# Minibinder variants against a bacterial PemK/MazF toxin

The target was a bacterial type II toxin-antitoxin system PemK/MazF family toxin.

Target sequence: MILPIQIVLASLKAGAVIRMNTVFPDGSSAIKRLIVLTNKNEELVLALTTTSNINSPKRDYGKEDIFIKANSEKAFNLDTYIQLNRVIPINTEKIKIDYHQHELIILGEISVHLLEQVYQSIEKSELIEQKFISLILEEKIK

Starting binder: QFFPFYFTEKEKKKLLKLFEVEIKKKEKEMKSEEFKNMSLKERQKVVNEKEELKSVYKEIKNQ

Co-folded model of the target and the binder:
């Protein structure tokens, strides 16, 4: 079933977990589970990336990253890190396209406790651009 | 359940209003001359989309 995009975007509240293909600047791509932080306006969604590839020797875990033990959160069935230095701005037109093509999946939401922990970490972050911190914290209050 | 999470009452109010707008658009479309001139298949698609909206509306309302 396909809902009108305005309804889909309104449903992507802070803490929602979505899965979609992400294309990086180097041209590579990967399917990622993303935690929605804010939907600032009808044009842009800010989200955090996550990774379950935690045993790679090359993995450089930021000291501020948050660990999720497998199955402690409904939307995460593997041991996972929330990558606090990886705020991704997603154009809402890309969300619309991927949703209509069945290439965006809404998986659930993180717990209130974990979302509070995420916000506390974002507020204290030295790695996230201040413009994103301001947008995220402003939407939290609203 | 279409959405894999629950909404607060404030979030429900916002979402249900958006659903009501979209349902009314489908109802208006179904009364239009454009709808009367559609094929049977095209008319059935409009009807199905309206019924799908009403089904999800009911699910959110009854959370």
């Amino acid at each position: 079933m396909i809902l009108p995009i305005q309804i889909v975007l309104a449903s992507l509240k802070a803490g929602a977990v979505i899965r979609m293909n992400t294309v990086f600047p180097d041209g590579s791509s990967a399917i990622k589970r993303l935690i929605v932080l804010t939907n600032k306006n009808e044009e842009l969604v800010l989200a955090l990336t996550t990774t379950s590839n935690i045993n790679s020797p090359k993995r450089d875990y930021g000291k501020e990253d948050i660990f999720i033990k497998a199955n402690s959160e409904k939307a995460f069935n593997l041991d996972t890190y929330i990558q606090l230095n990886r705020v991704i701005p997603i154009n809402t037109e890309k969300i619309k396209i991927d949703y209509h093509q069945h290439e965006l999946i809404i998986l659930g939401e993180i717990s209130v406790h974990l979302l509070e922990q995420v916000y506390q970490s974002i507020e204290k972050s030295e790695l996230i651009e201040q413009k994103f911190i301001s947008l995220i914290l402003e939407e939290k209050i609203k | 359940q279409f959405f894999p999470f629950y909404f607060t009452e404030k979030e429900k109010k916002k979402l249900l209003k958006l659903f009501e707008v979209e349902i009314k658009k489908k109802e208006k479309e179904m009364k239009s001359e454009e709808f009367k001139n559609m094929s049977l298949k095209e008319r059935q698609k409009v009807v199905n989309e309206k019924e799908e909206l009403k089904s999800v509306y009911k699910e959110i309302k009854n959370q």

All structures and binding changes described here were computational predictions, not experimental observations.

## 1. F2S, F3H, P4E, F5T

Following F2S, F3H, P4E and F5T, predicted binding fell sharply from that of the starting design, the current lead. These binder loop residues had covered target M1, L3, A16 and the I106–E109 strand. The variant could not be placed reliably, probably because polar side chains suited this largely nonpolar surface poorly.

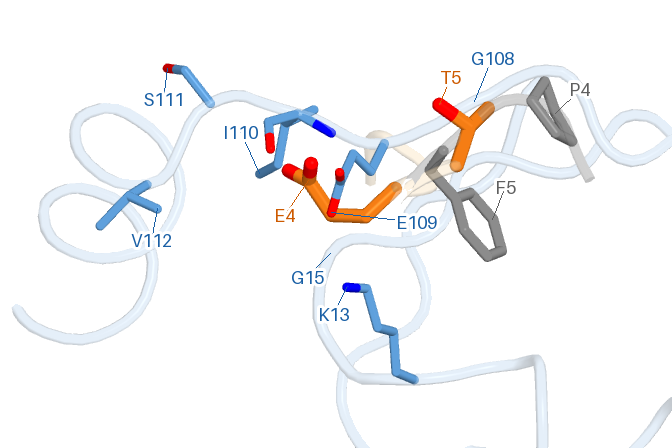
F5T and P4E overlaid on the lead's pose near target K13, G108 and E109, with old side chains gray, new ones orange and target residues blue. Here and below, any dashes link polar atoms that lie close in one sampled model; the text goes by what most predictions agree on, which may be fewer bonds.

## 2. F3Y, E9R, K13Q, E22Q

The next variant carried F3Y, E9R, K13Q and E22Q. Predicted outcome: a large loss of affinity, with no dependable binding mode. Binder F3 had lain against target L3, S11 and I106, where an added hydroxyl may have been hard to accommodate. Binder E22 had touched target P4, while binder E9 and K13 had no stable contacts.

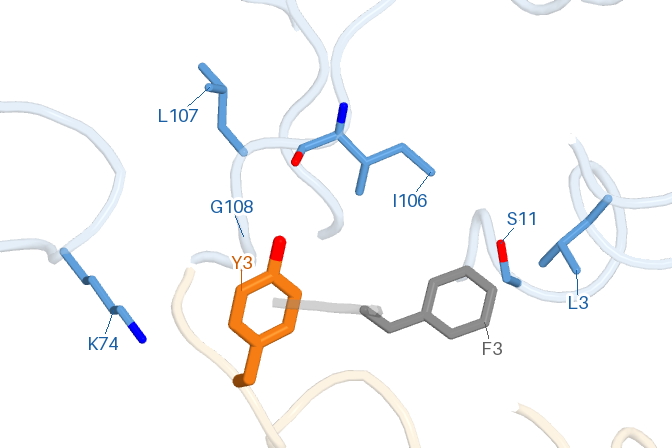
F3Y overlaid on the lead's pose beside target L3, S11 and I106.

## 3. P4A, E11L, F19V, E52G

The modelled outcome of P4A, E11L, F19V and E52G was a steep loss of binding. No convincing complex formed. Binder E11 gave up the charge that paired with target K13, while the other mutations shrank side chains resting on the target's I106–G108 (position 4), L3 and I7 (position 19) and M1 (position 52). Any could have contributed.

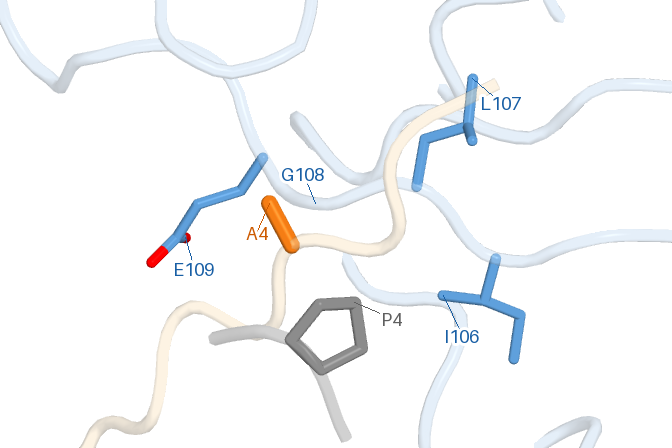
P4A overlaid on the lead's pose beside target I106, L107 and G108.

## 4. K58E, E59K

Predicted binding under K58E and E59K was severely impaired, and the binder's placement became uncertain. Neither residue, both in binder helix 3, had touched the target consistently, so the contacts did not explain this result.

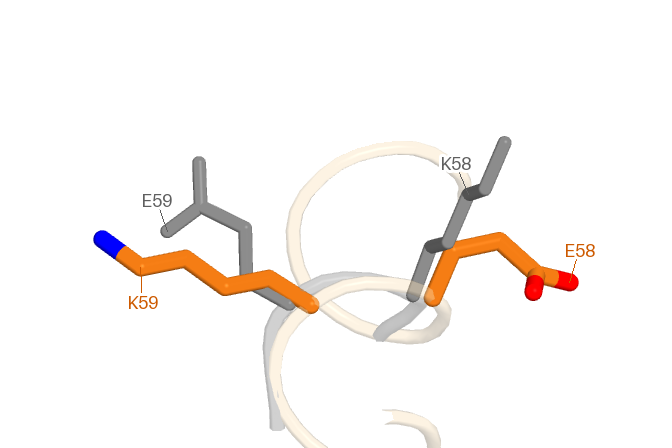
K58E and E59K overlaid on the lead's pose, with no target residue near enough to draw.

## 5. F2N, F5M, L15K, E22D

After F2N, F5M, L15K and E22D, computed binding was far worse than that of the current lead, with no reliable complex. Polar groups replaced binder F2, against target M1 and L3, and binder L15, against target A10 and S11, plausibly spoiling both contacts. F5M remained hydrophobic and E22D shortened a side chain touching target P4, but neither could be judged separately.

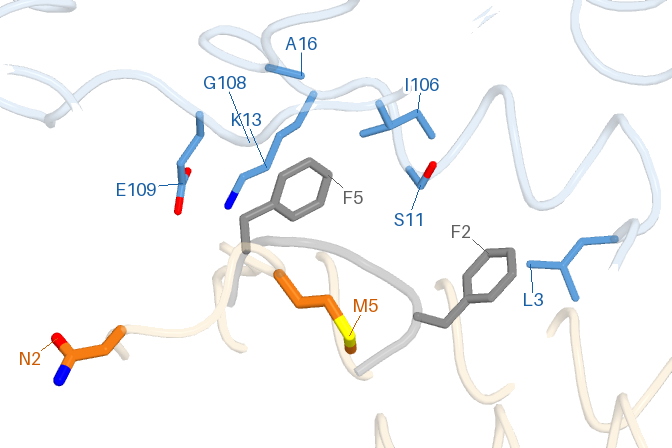
F5M and F2N overlaid on the lead's pose near target L3, A16 and I106.

## 6. Y6K, F7Y

In the Y6K, F7Y variant, predicted recognition of the target was better, and it became the current lead. Binder K6 retained the backbone hydrogen bond to target K13, which needs no particular side chain. Binder Y7 still rested on target S11, but added a hydrogen bond to its backbone and contact with target K13, a plausible though unisolated source of the gain.

The loop also shifted. Binder F2 reached target S11, binder F3 exchanged target L3 for L12 and Y99, and binder P4 left target L107 and G108.

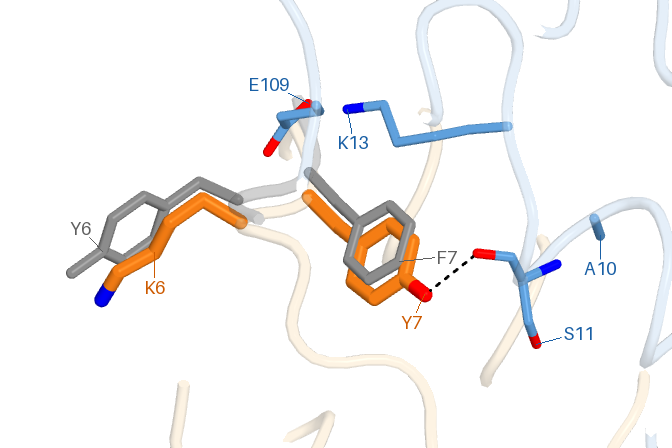
F7Y and Y6K beside target S11, K13 and E109.

## 7. F5L, F19R

Following F5L and F19R, predicted binding was greatly reduced and no clear docking emerged. Binder F5 had spanned target S11–K13, A16, I106, G108 and E109, a site leucine may have filled poorly. F19R also put a charge where a ring had covered target I7.

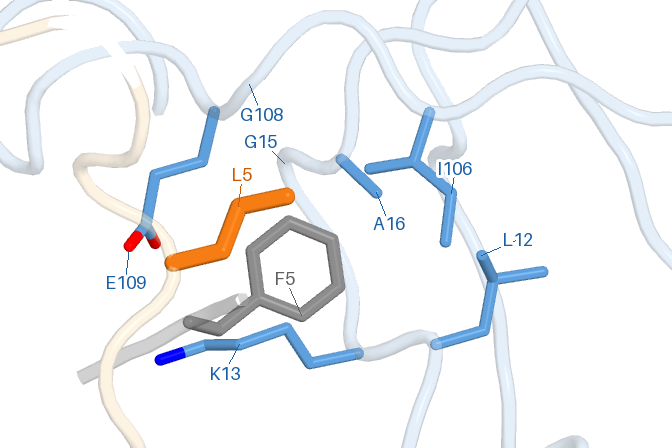
F5L overlaid on the lead's pose among target K13, A16 and I106.

## 8. F3I, V56Y

This variant combined F3I and V56Y. Predicted outcome: a loss of affinity. Binder F3 had touched target S11, L12, Y99 and I106, whereas the shorter, branched isoleucine held no lasting contact. Binder Y56 reached target L3, where valine had only grazed target M1, and binder E49 picked up target M1. These additions apparently did not offset the missing ring.

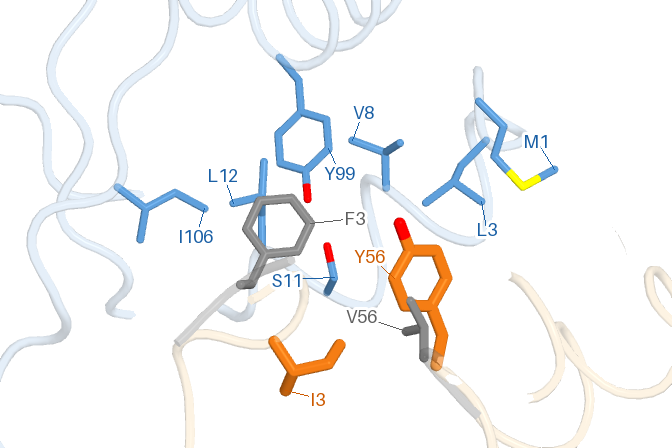
F3I and V56Y with target M1, L3, Y99 and I106.

## 9. F3I, E11Q

The computed outcome of F3I and E11Q was a large loss of binding, without a trustworthy pose. Binder position 3 again lost its ring, and glutamine could not maintain the salt bridge to target K13. The deeper loss than in variant 8 could have reflected that missing charge, the absence of V56Y, or both.

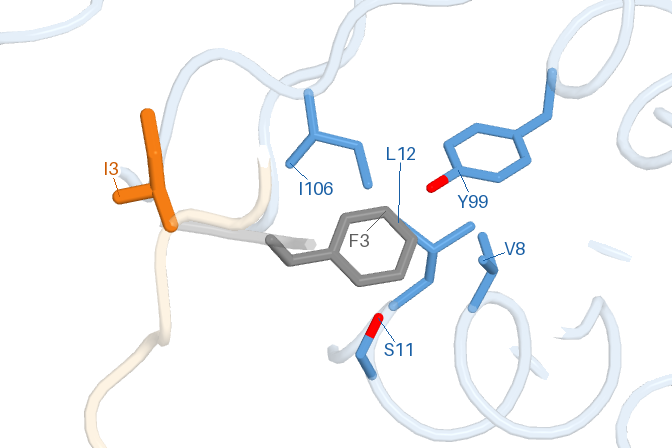
F3I beside target S11, L12, Y99 and I106.

## 10. F3L, L15K, L18M, E49K

Modelled binding under F3L, L15K, L18M and E49K was badly impaired, leaving the complex unresolved. Losing the F3 ring and placing lysine against target A10 and S11 were both plausible causes. L18M kept a nonpolar side chain at a position facing target Q6 and I7, and binder E49 had scarcely reached target M1.

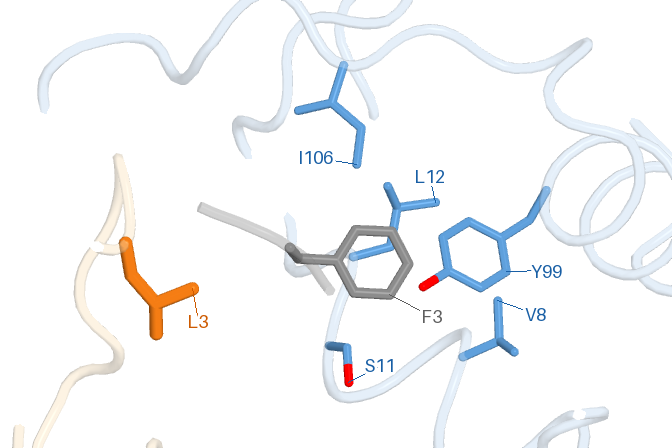
F3L overlaid on the lead's pose near target L12, Y99 and I106.

## 11. F5N, Y7E

After F5N and Y7E, predicted binding fell far below that of the current lead, and no credible pose remained. Both binder rings flanking the backbone hydrogen bond to target K13 were gone. Asparagine probably covered target A16 and I106 poorly, and glutamate was unlikely to reproduce tyrosine's fit against target S11.

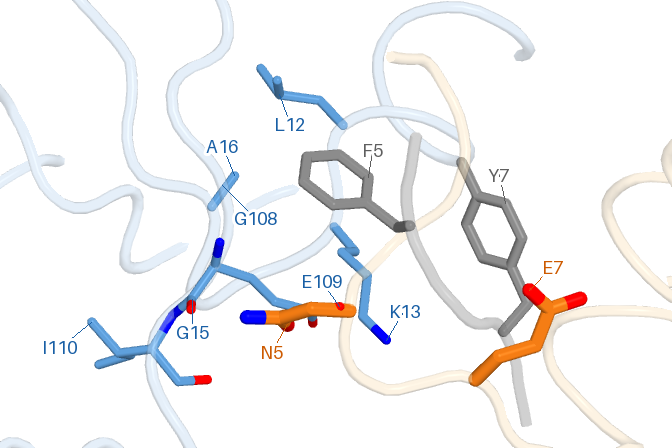
F5N and Y7E overlaid on the lead's pose near target K13, A16 and E109.

## 12. Q1F, Y7M, E11Q, E22F

In the Q1F, Y7M, E11Q, E22F variant, predicted recognition was much poorer. Binder M7 touched target S11 without hydrogen bonding, and binder Q11 merely brushed target K13. Binder F2 and F3 also lost contacts, and position 1 stayed unengaged. Binder F22 spread across target P4, Q6 and I7, but extra packing apparently could not replace what was lost.

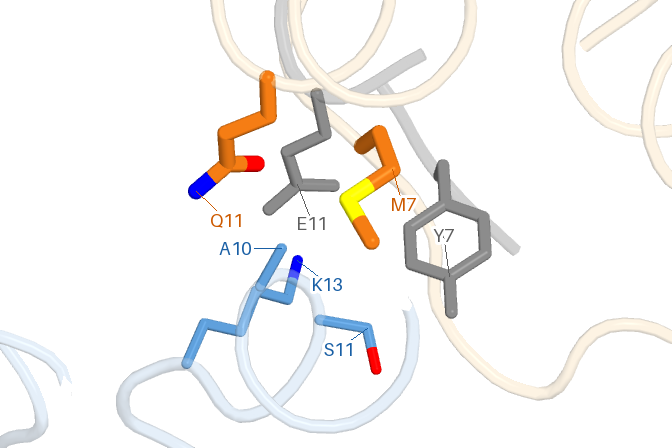
Y7M and E11Q beside target A10, S11 and K13.

## 13. F5I, L18R, F19H, L53A

Following F5I, L18R, F19H and L53A, expected binding dropped steeply, with no well-defined complex. Binder L18 and F19 had covered target I7, and binder L53 had met target M1. More polar or smaller replacements probably weakened this hydrophobic face, while branched isoleucine may have fitted the F5 site poorly.

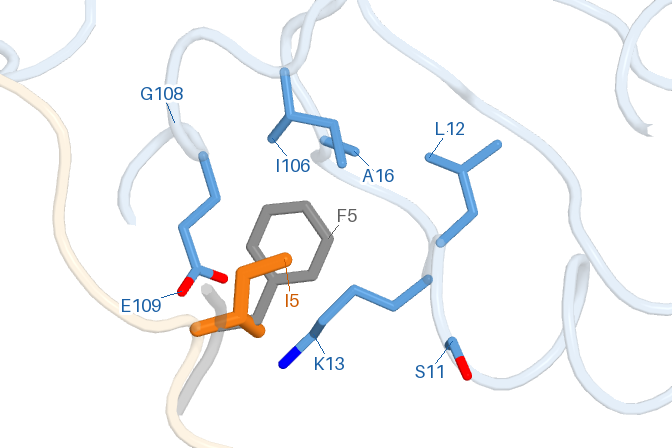
F5I overlaid on the lead's pose among target A16, I106 and G108.

## 14. F3L, L53I

Here the mutations were F3L and L53I. Predicted outcome: a large loss of affinity, with docking again uncertain. Both preserved hydrophobicity, suggesting that shape mattered, whether the flat ring against target Y99 and I106 or leucine's fit against target M1.

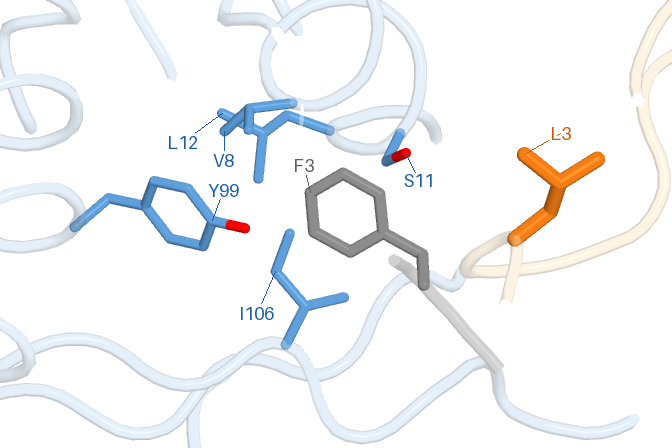
F3L beside target L12, Y99 and I106.

## 15. L18E, E22Q

The predicted outcome of L18E and E22Q was a major loss of binding, and the binder found no consistent position. L18E put a carboxylate where leucine had covered target Q6 and I7, likely a costly burial of charge. E22Q, beside target P4, looked milder but was never tested alone.

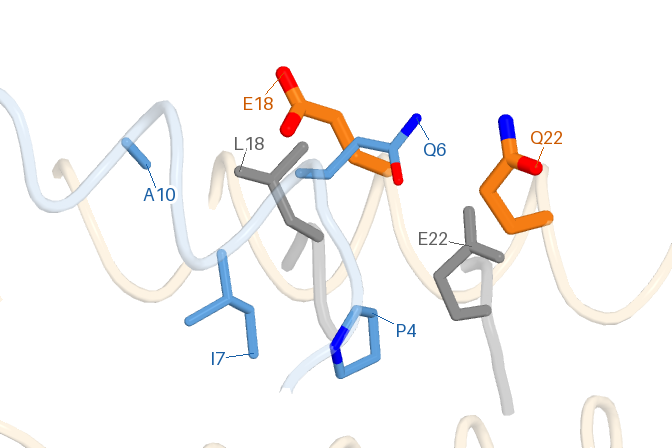
L18E and E22Q beside target P4, Q6 and I7.

## 16. Q1L, F3Y, Y7D, E52D

Computed binding under Q1L, F3Y, Y7D and E52D was strongly impaired, with no reliable placement. Aspartate was probably too short to replace binder Y7's hydrogen bond to target S11. F3Y again added a hydroxyl near target I106, and E52D shortened a side chain touching target M1. Binder Q1 had held no regular contact.

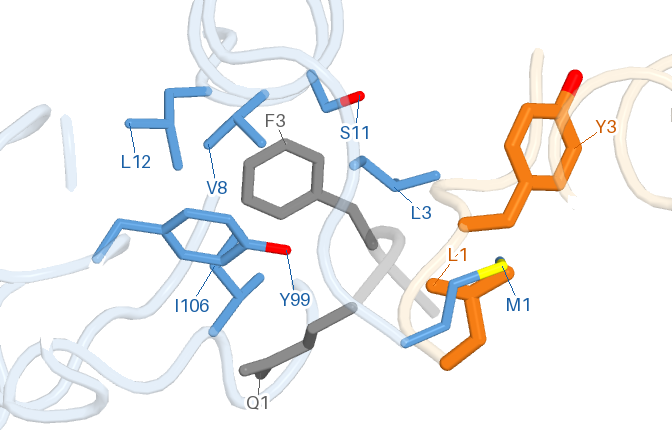
F3Y and Q1L near target L3, Y99 and I106.

## 17. F5M, K28D

After F5M and K28D, predicted binding was better than that of the current lead, and this variant replaced it. Binder M5 kept target A16, I106, G108 and E109 but released S11–K13. Binder F2 regained target M1, binder P4 regained target L107, and binder F3 returned from target L12 and Y99 to L3.

Flexible, unbranched methionine may have let the loop resettle, which would put variant 5's loss down to its other mutations. Binder position 28 had no stable contact before or after, though an indirect effect remained possible.

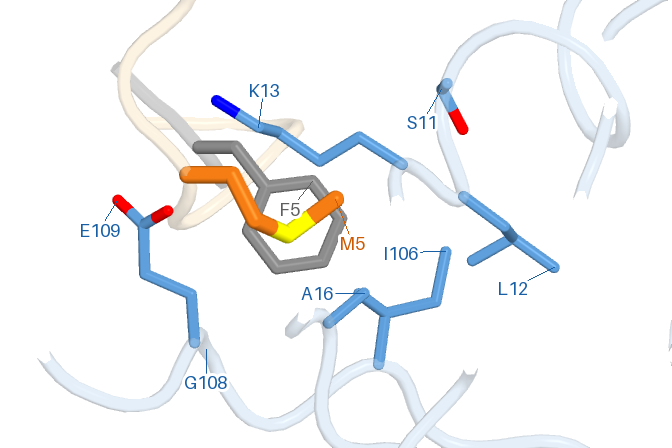
F5M among target A16, I106, G108 and E109.

## 18. T8N, K31A, E49D, V56Y

In the T8N, K31A, E49D, V56Y variant, predicted recognition was better, making it the current lead. Binder Y56 reached target L3 as in variant 8, this time with F3 intact. Binder D49 met target M1, and binder E52 hydrogen bonded to that residue's backbone. Binder N8 and A31 made no lasting contacts.

Closer coverage of the target's N-terminus may have outweighed a few lost contacts and the approach of binder K10 to like-charged target K40, although no single mutation could be credited.

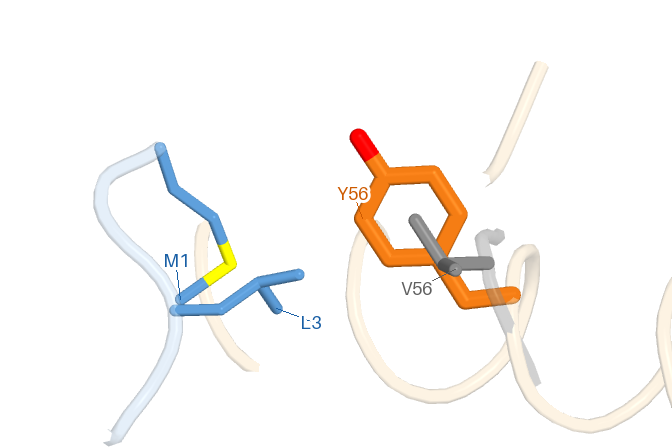
V56Y beside target M1 and L3.

## What the predictions favored

Variant 18 was the best overall, with a confidently modelled interface and far better predicted binding than the start. It carried F5M, Y6K, F7Y, T8N, K28D, K31A, E49D and V56Y.

Final binder: QFFPMKYNEKEKKKLLKLFEVEIKKKEDEMASEEFKNMSLKERQKVVNDKEELKSYYKEIKNQ

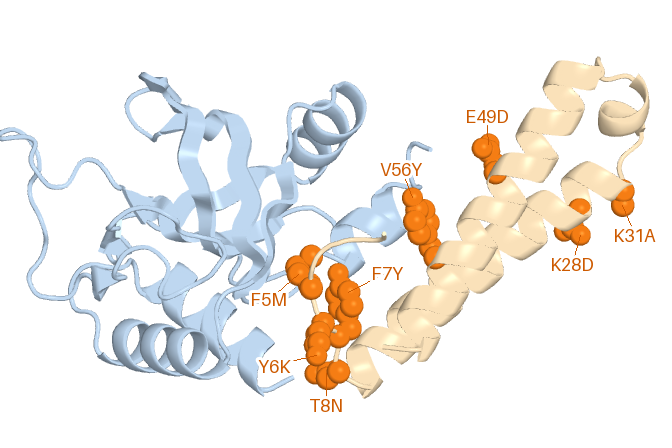
The final complex, with the target pale blue, the binder pale orange and side chains that differ from the start as orange spheres.

The predictions favored a largely hydrophobic binder loop: F2 near target L3 and I7, F3 against target I106, P4 against target G108, and methionine at position 5 against target A16, G108 and E109. Every variant that replaced F3 lost ground, even with tyrosine or leucine, though always alongside other mutations.

Beside that patch, the models preferred an aromatic hydrogen-bond donor at binder position 7 for the backbone of target S11. Target K13 was held by the backbone of binder position 6 and the negative charge of binder E11.

On the helices, the favored arrangement kept binder L15, L18 and F19 nonpolar over target I7, A10 and S11, with binder D49, E52, L53 and Y56 around target M1 and L3. The predictions argued against charging or shrinking the hydrophobic contacts, neutralizing binder E11, or assuming that positions outside the interface, such as binder 58 and 59, were free to change.